# Mutations in a minibinder designed against the enamine deaminase RidA

The target is an actinomycete RidA, a YjgF/YER057c/UK114 family enzyme that clears reactive enamine intermediates. The site consists mostly of loops, which present both exposed backbone and nonpolar side chains to a 92-residue binder.

Target sequence: MTGKRGLGPLFYGPAEQPWSRGAAAGDFVFLSGIDGVIDDEGRTVAGIAGQTRTTLDRIRALLADAGAEPDDIVQLDQFVADPAERAEYMRARDEWFAEHAPGLLDERSYASLLIYPALATPQMRVEIRAVAHKKEES

Starting binder: SFYRNPGKQALGRRALLAVLESPDAGIRDRTRAAIAAALDNPDDDSIRIDVPPLDPEERRVVNALLTSIRIHHAGRTVDEITDHLREAVRRE

All structures and binding changes described here are computed, not measured. Each mutant derives from the best design so far, the parent, and its mutations are carried forward only where stated. Target residues are labelled as such; all others belong to the binder.

## 1. His84Tyr/Arg91Leu

In helix 4, His84 rests against target Pro14 and Ala15, and Arg91 forms a salt bridge with target Glu16. The mutant is predicted to underperform the parent. Tyr84 keeps the same partners, whereas Leu91 only grazes the glutamate, making the lost charge pair the likelier cause.

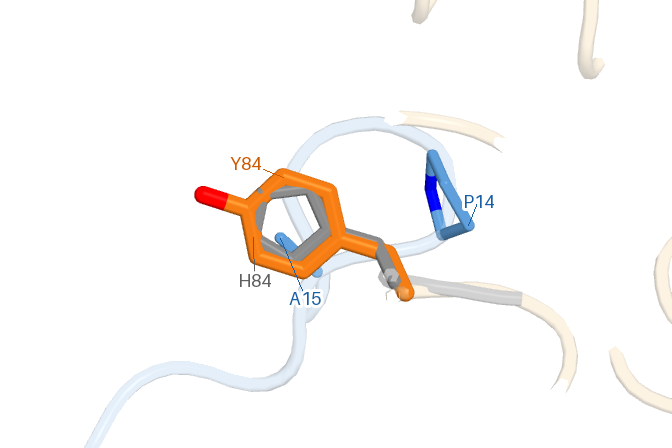
His84Tyr beside target Pro14 and Ala15, with the old side chain gray, the new one orange and target residues blue. Dashes in these pictures mark polar contacts in a single prediction; only those that persist from model to model count as bonds in the text.

## 2. Phe2Trp/His72Tyr

Phe2, in the N-terminal loop, pairs backbone to backbone with target Asp40; His72, in helix 3, contacts target Tyr12. This variant is a stronger predicted binder and becomes the parent. Trp2 adds contact with target Gly42, Tyr72 hydrogen-bonds to target Asp35, and Tyr3 joins the backbone pairing. Either mutation could account for the gain.

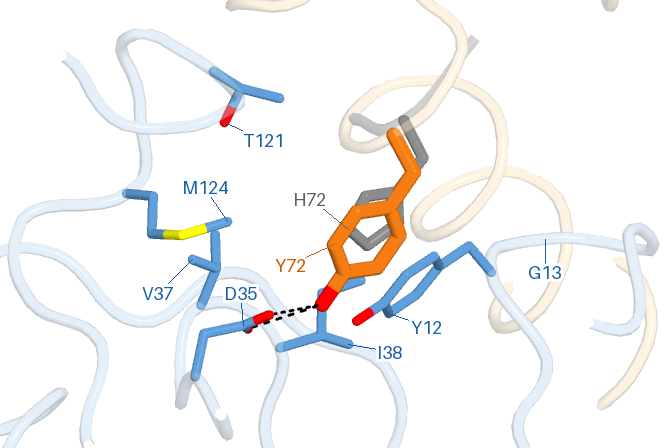
His72Tyr with target Tyr12 and Asp35.

## 3. Asp43Asn/His84Phe

Loop residue Asp43 hydrogen-bonds to target Gln123, and His84 touches target Pro14 and Ala15. By the model's reckoning, the mutant binds about as well as the parent, which is retained. Both replacements preserve these contacts, suggesting that neither the aspartate's charge nor the histidine's polarity is essential.

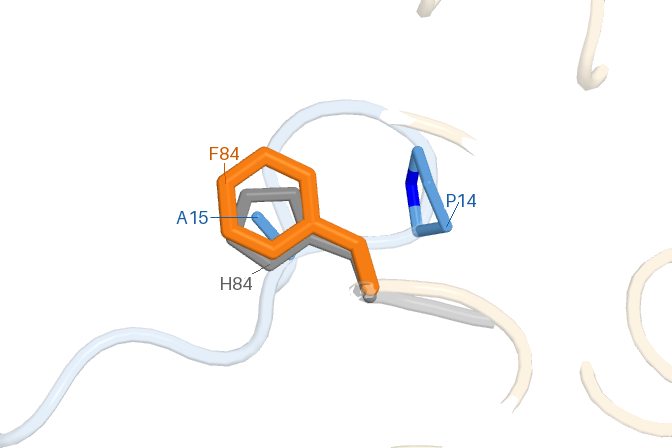
His84Phe with target Pro14 and Ala15.

## 4. Arg4Phe/Tyr72Gln

Loop residue Arg4 forms a salt bridge with target Asp40, while Tyr72 engages target Tyr12 and Asp35. For predicted binding, the pair is highly detrimental. Phe4 lies against target Arg58 and Leu62, and the N-terminal backbone pairing disappears. Gln72 bonds to the target Gly13 backbone instead of the aspartate and, lacking a ring, probably fills the site poorly.

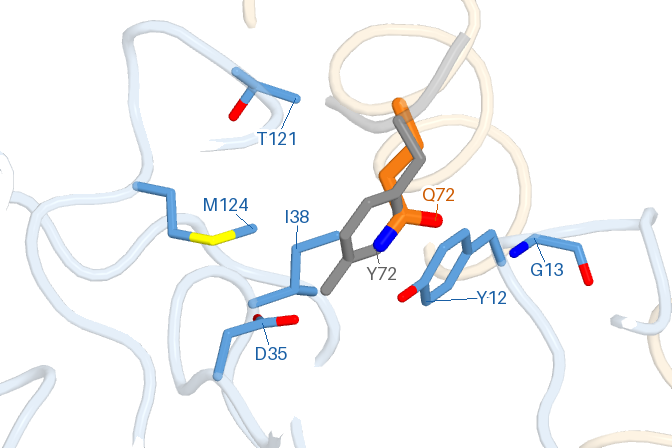
Tyr72Gln with target Tyr12, Gly13 and Asp35.

## 5. Arg13Tyr/Leu85Ile

Arg13 in helix 1 contacts target Phe11; Leu85 in helix 4 contacts target Pro14. The mutant is predicted to fall far short of the parent. Ile85 keeps its partner, but Tyr13 bonds to the target Gly13 backbone while Ser68 loses its bond there, suggesting competition between them.

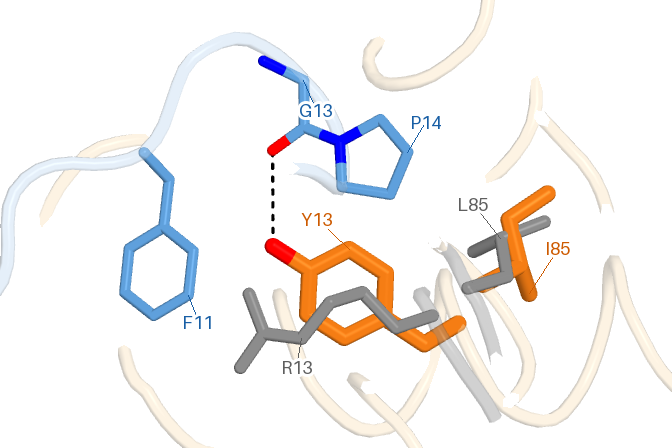
Arg13Tyr/Leu85Ile with target Phe11, Gly13 and Pro14.

## 6. Gln9Leu/Ile71Tyr

Gln9 in helix 1 grazes target Phe11; Ile71 in helix 3 sits against target Val37, Ile38 and Gln123. This variant is a much weaker predicted binder. Leu9 makes no lasting contact. Tyr71 gains target Thr44 and Thr121, yet the N-terminal backbone pairing is lost, perhaps because the bulky ring disturbs the adjoining target loop.

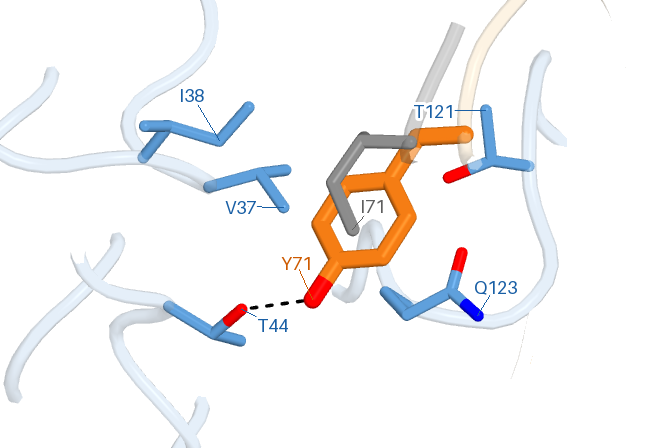
Ile71Tyr with target Val37, Ile38 and Thr44.

## 7. Ser68Asn/Ile71Val

In helix 3, Ser68 bonds to the target Gly13 backbone, and Ile71 meets target Val37, Ile38 and Gln123. The model rates the mutant far below the parent. Asn68 touches target Gly13 and Ile38 without the hydrogen bond, and the shorter Val71 misses target Gln123. Both losses may contribute.

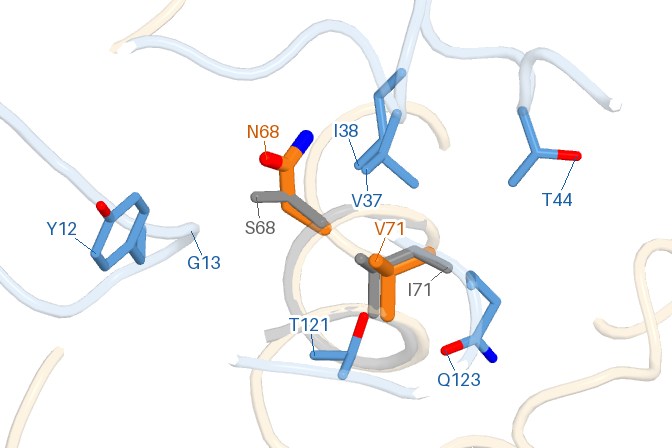
Ser68Asn/Ile71Val with target Gly13, Val37, Ile38 and Gln123.

## 8. Arg4Trp/Pro42Asn

Arg4 pairs with target Asp40, and loop residue Pro42 skims target Gln123. The change is detrimental to predicted binding. Asn42 stays peripheral, while Trp4 reaches target Arg21, Ile34, Arg58 and Leu62. This broader contact apparently fails to offset the lost salt bridge or the proline's rigidity.

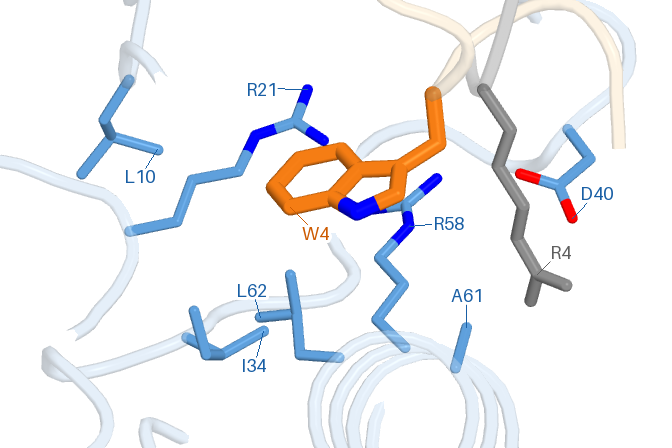
Arg4Trp with target Arg21, Asp40 and Arg58.

## 9. Ala64Asn/Arg70Ser

In helix 3, Ala64 lightly brushes target Glu41 and Gly42, and Arg70 hydrogen-bonds to target Thr44. The mutant is expected to underperform the parent. Ser70 seems too short to hold a contact. Asn64 presses against target Gly42 and may displace Trp2 and Thr67, which both lose interactions there.

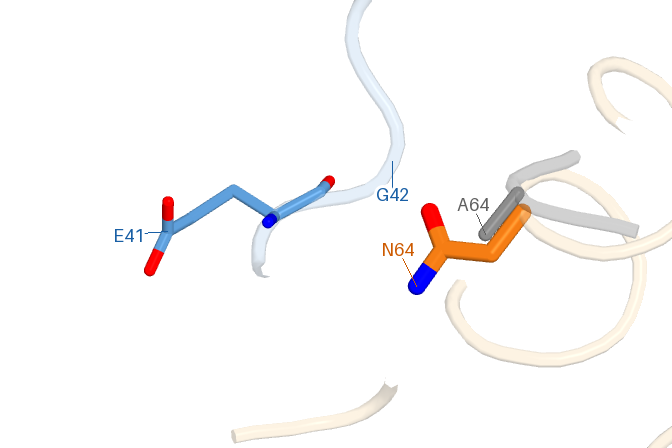
Ala64Asn with target Glu41 and Gly42.

## 10. Ser1Asn/Tyr72Arg

The terminal Ser1 touches target Asp40; Tyr72 engages target Tyr12 and Asp35. This variant is a weaker predicted binder. Asn1 gains a hydrogen bond to target Asp40 and Arg72 a salt bridge with target Asp35, but Trp2, Tyr3 and Arg70 lose contacts. Charge pairing may be an inadequate substitute for a ring.

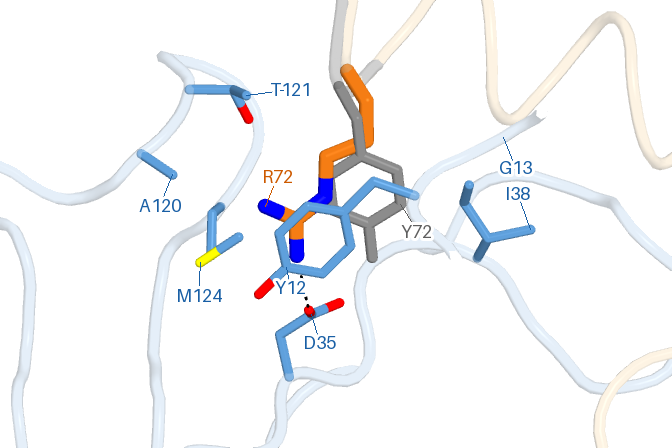
Tyr72Arg with target Tyr12 and Asp35.

## 11. Asp43Ser/Tyr72Leu

Asp43 and Tyr72 hydrogen-bond to target Gln123 and Asp35, respectively. By the model's reckoning, the mutant binds far more weakly than the parent. Leu72 still touches target Tyr12, but both bonds vanish, as do those from Tyr3, Ser68 and Arg70. The penalty plausibly reflects this widespread loosening.

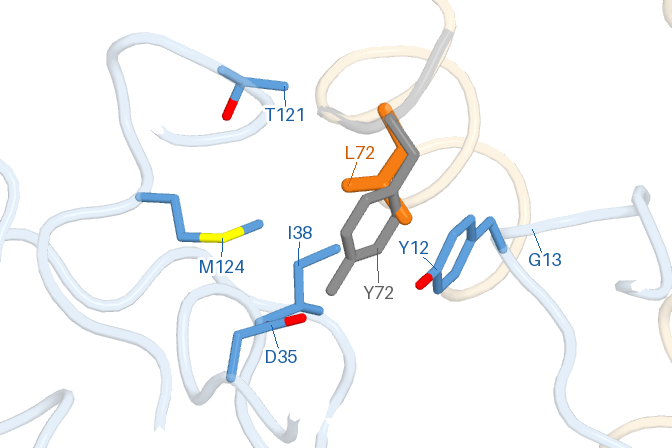
Tyr72Leu with target Tyr12 and Asp35.

## 12. Thr67Val/Ser68Asn

The helix 3 neighbours Thr67 and Ser68 bond to the backbone of target Gly42 and Gly13, respectively. Their replacement is highly detrimental to predicted binding. Both new residues touch target Ile38, but neither bond survives. Valine lacks a hydroxyl, and asparagine is probably too long to mimic serine.

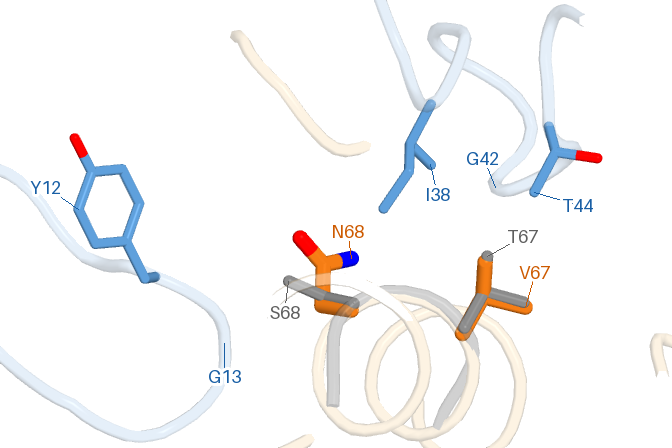
Thr67Val/Ser68Asn with target Gly13, Ile38 and Gly42.

## 13. Thr67Leu/His73Leu

Thr67 contacts target Ile38 and Gly42; His73, just beyond helix 3, bonds to the target Tyr12 backbone. The mutant is predicted to trail the parent by a wide margin. Leu67 meets target Ile38 and Arg43, and Leu73 meets target Tyr12, but nonpolar contact apparently cannot replace the lost bonds to the target backbone.

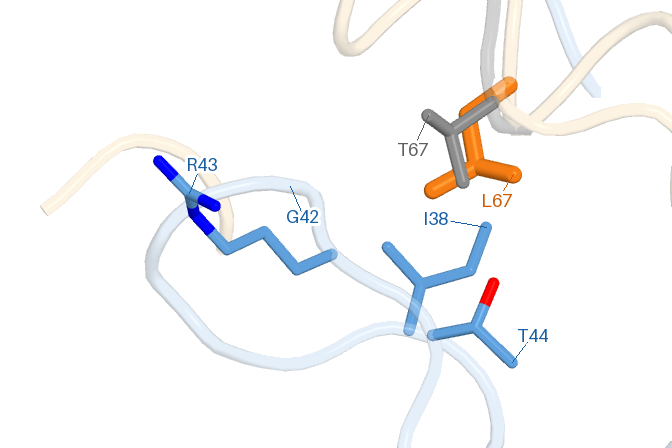
Thr67Leu with target Ile38, Gly42 and Arg43.

## 14. Trp2Thr/Arg13Met

Trp2 engages target Asp40 and Gly42, and Arg13 touches target Phe11. This variant is a weaker binder in the model. Met13 keeps that contact and adds target Pro14, while Thr2 relocates to target Leu10 and Phe11. A large aromatic residue may help hold the N-terminus in place.

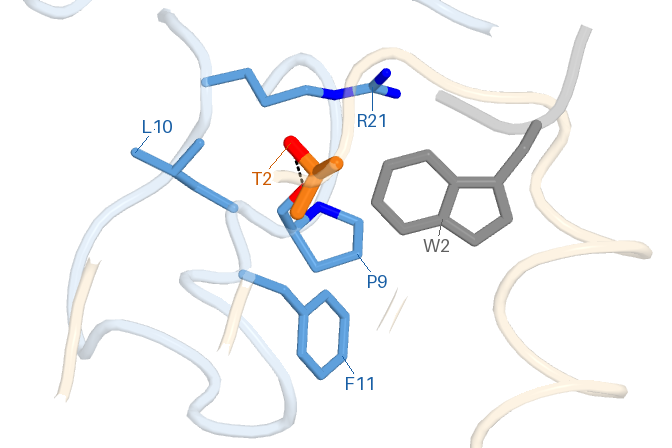
Trp2Thr near target Leu10 and Phe11, with the old binder laid onto the new pose.

## 15. Ser68Leu/His73Tyr

Ser68 and His73 bond to the backbone of target Gly13 and Tyr12, respectively. The model rates the mutant a much weaker binder than the parent. Tyr73 preserves its bond, whereas Leu68 merely leans on target Gly13 and Ile38. Loss of the small hydroxyl side chain is the likelier cause.

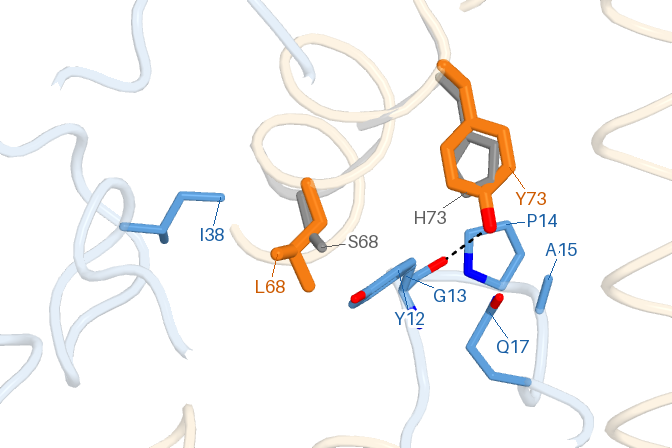
Ser68Leu/His73Tyr with target Tyr12, Gly13 and Ile38.

## 16. Tyr3Arg/Ile69Asn

Tyr3, in the N-terminal loop, contacts target Asp40 and Arg58; Ile69 in helix 3 covers target Pro14. For predicted binding, the pair is severely detrimental. The mutant cannot be placed reliably on the target, so no new contacts can explain the result.

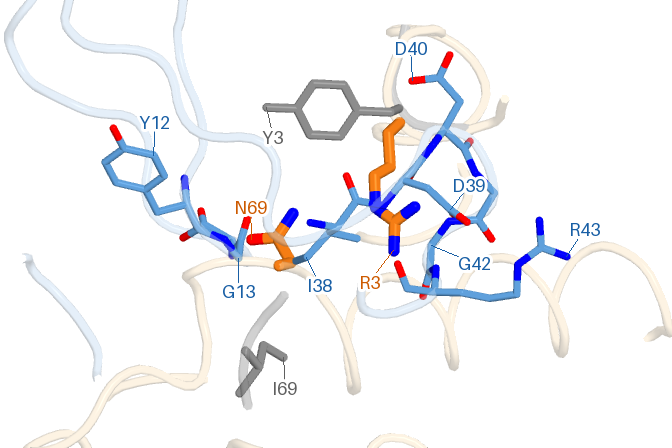
Tyr3Arg/Ile69Asn laid onto the parent's pose, with target Pro14 and Asp40.

## 17. Arg4Phe/Tyr72Phe

Arg4 pairs with target Asp40, and Tyr72 engages target Tyr12 and Asp35. The mutant is predicted to perform much like the parent, which is retained. Phe4 contacts target Asp39, Asp40, Thr54 and Arg58; Phe72 nestles among target Tyr12, Thr121 and Met124. Mutant 4 differs only in having Gln72, so phenylalanine is clearly preferred there, probably for its ring.

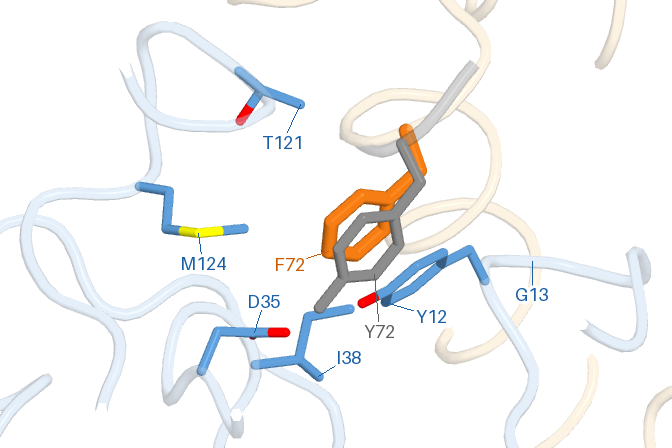
Tyr72Phe with target Tyr12, Thr121 and Met124.

## 18. Ala64Gly/Ile81Glu

Ala64 scarcely reaches target Glu41 and Gly42, and Ile81 in helix 4 grazes target Pro14. This variant is a stronger predicted binder and becomes the parent. Glu81 settles against the proline, presumably through its methylene groups. Gly64 makes no stable contact but may leave room for Trp2, which now hydrogen-bonds to target Glu41. Thr67 and Trp2 lose their bonds to the target backbone. Neither mutation can be credited alone.

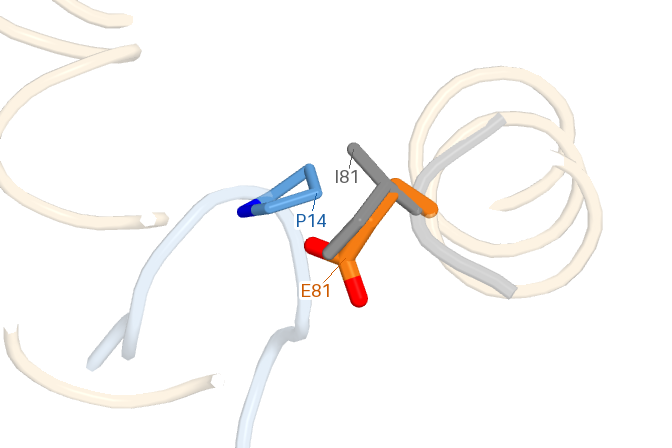
Ile81Glu with target Pro14.

## 19. Ile71Val/Glu81Leu

Ile71 contacts target Val37, Ile38 and Gln123, and Glu81 contacts target Pro14. By the model's reckoning, the mutant binds more weakly than the parent. Leu81 retains the proline contact, but Val71 loses target Gln123, and Asp43, Ser68 and Arg70 lose hydrogen bonds. As in mutant 7, valine may underfill the site.

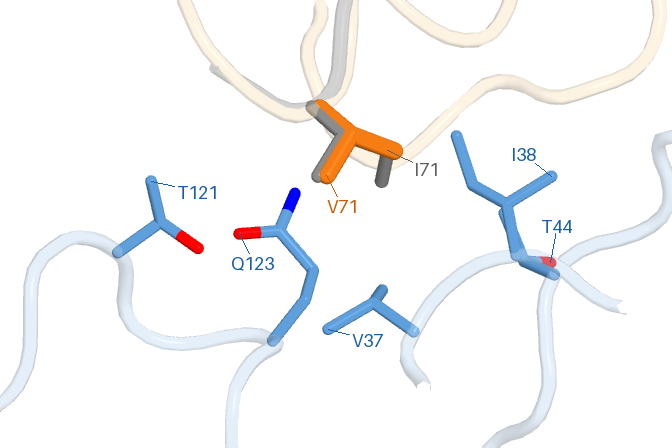
Ile71Val with target Val37, Ile38 and Gln123.

## Final design and target preferences

The best predicted binder is mutant 18, which carries Phe2Trp/Ala64Gly/His72Tyr/Ile81Glu and has a confidently modelled interface.

Final binder: SWYRNPGKQALGRRALLAVLESPDAGIRDRTRAAIAAALDNPDDDSIRIDVPPLDPEERRVVNGLLTSIRIYHAGRTVDEETDHLREAVRRE

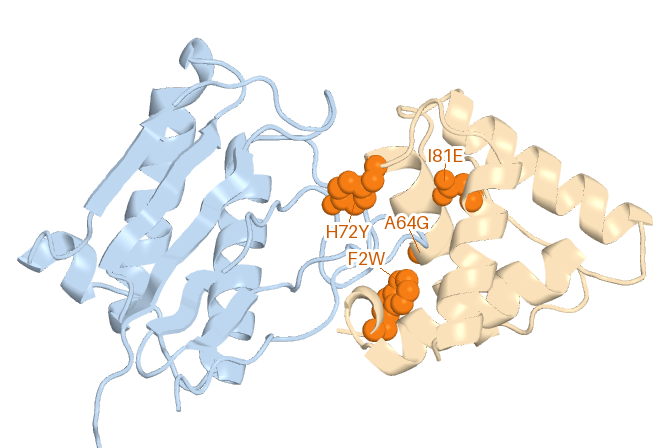
The final complex, with the target pale blue, the binder pale orange and side chains changed from the start as orange spheres.

The predictions favor an interface built on helix 3: a small hydroxyl at position 68 for the target Gly13 backbone, isoleucine at 71 against target Val37, Ile38 and Gln123, and tyrosine or phenylalanine at 72 beside target Tyr12. Thr67, Arg70 and His73 flank this core, although the threonine's hydrogen bond appears dispensable.

Around it, they favor enclosing target Pro14 with Leu65, Ile69, Glu81, Leu85 and a ring at 84, and pairing Arg91 with target Glu16. The preferred N-terminus lies along target residues 38 to 42, with aromatic side chains at positions 2 and 3.

Changes to avoid include larger residues at 68, valine or tyrosine at 71, nonaromatic residues at 72 and nonpolar ones at 67. Because the mutations come in pairs, most of these single-position preferences remain inferences.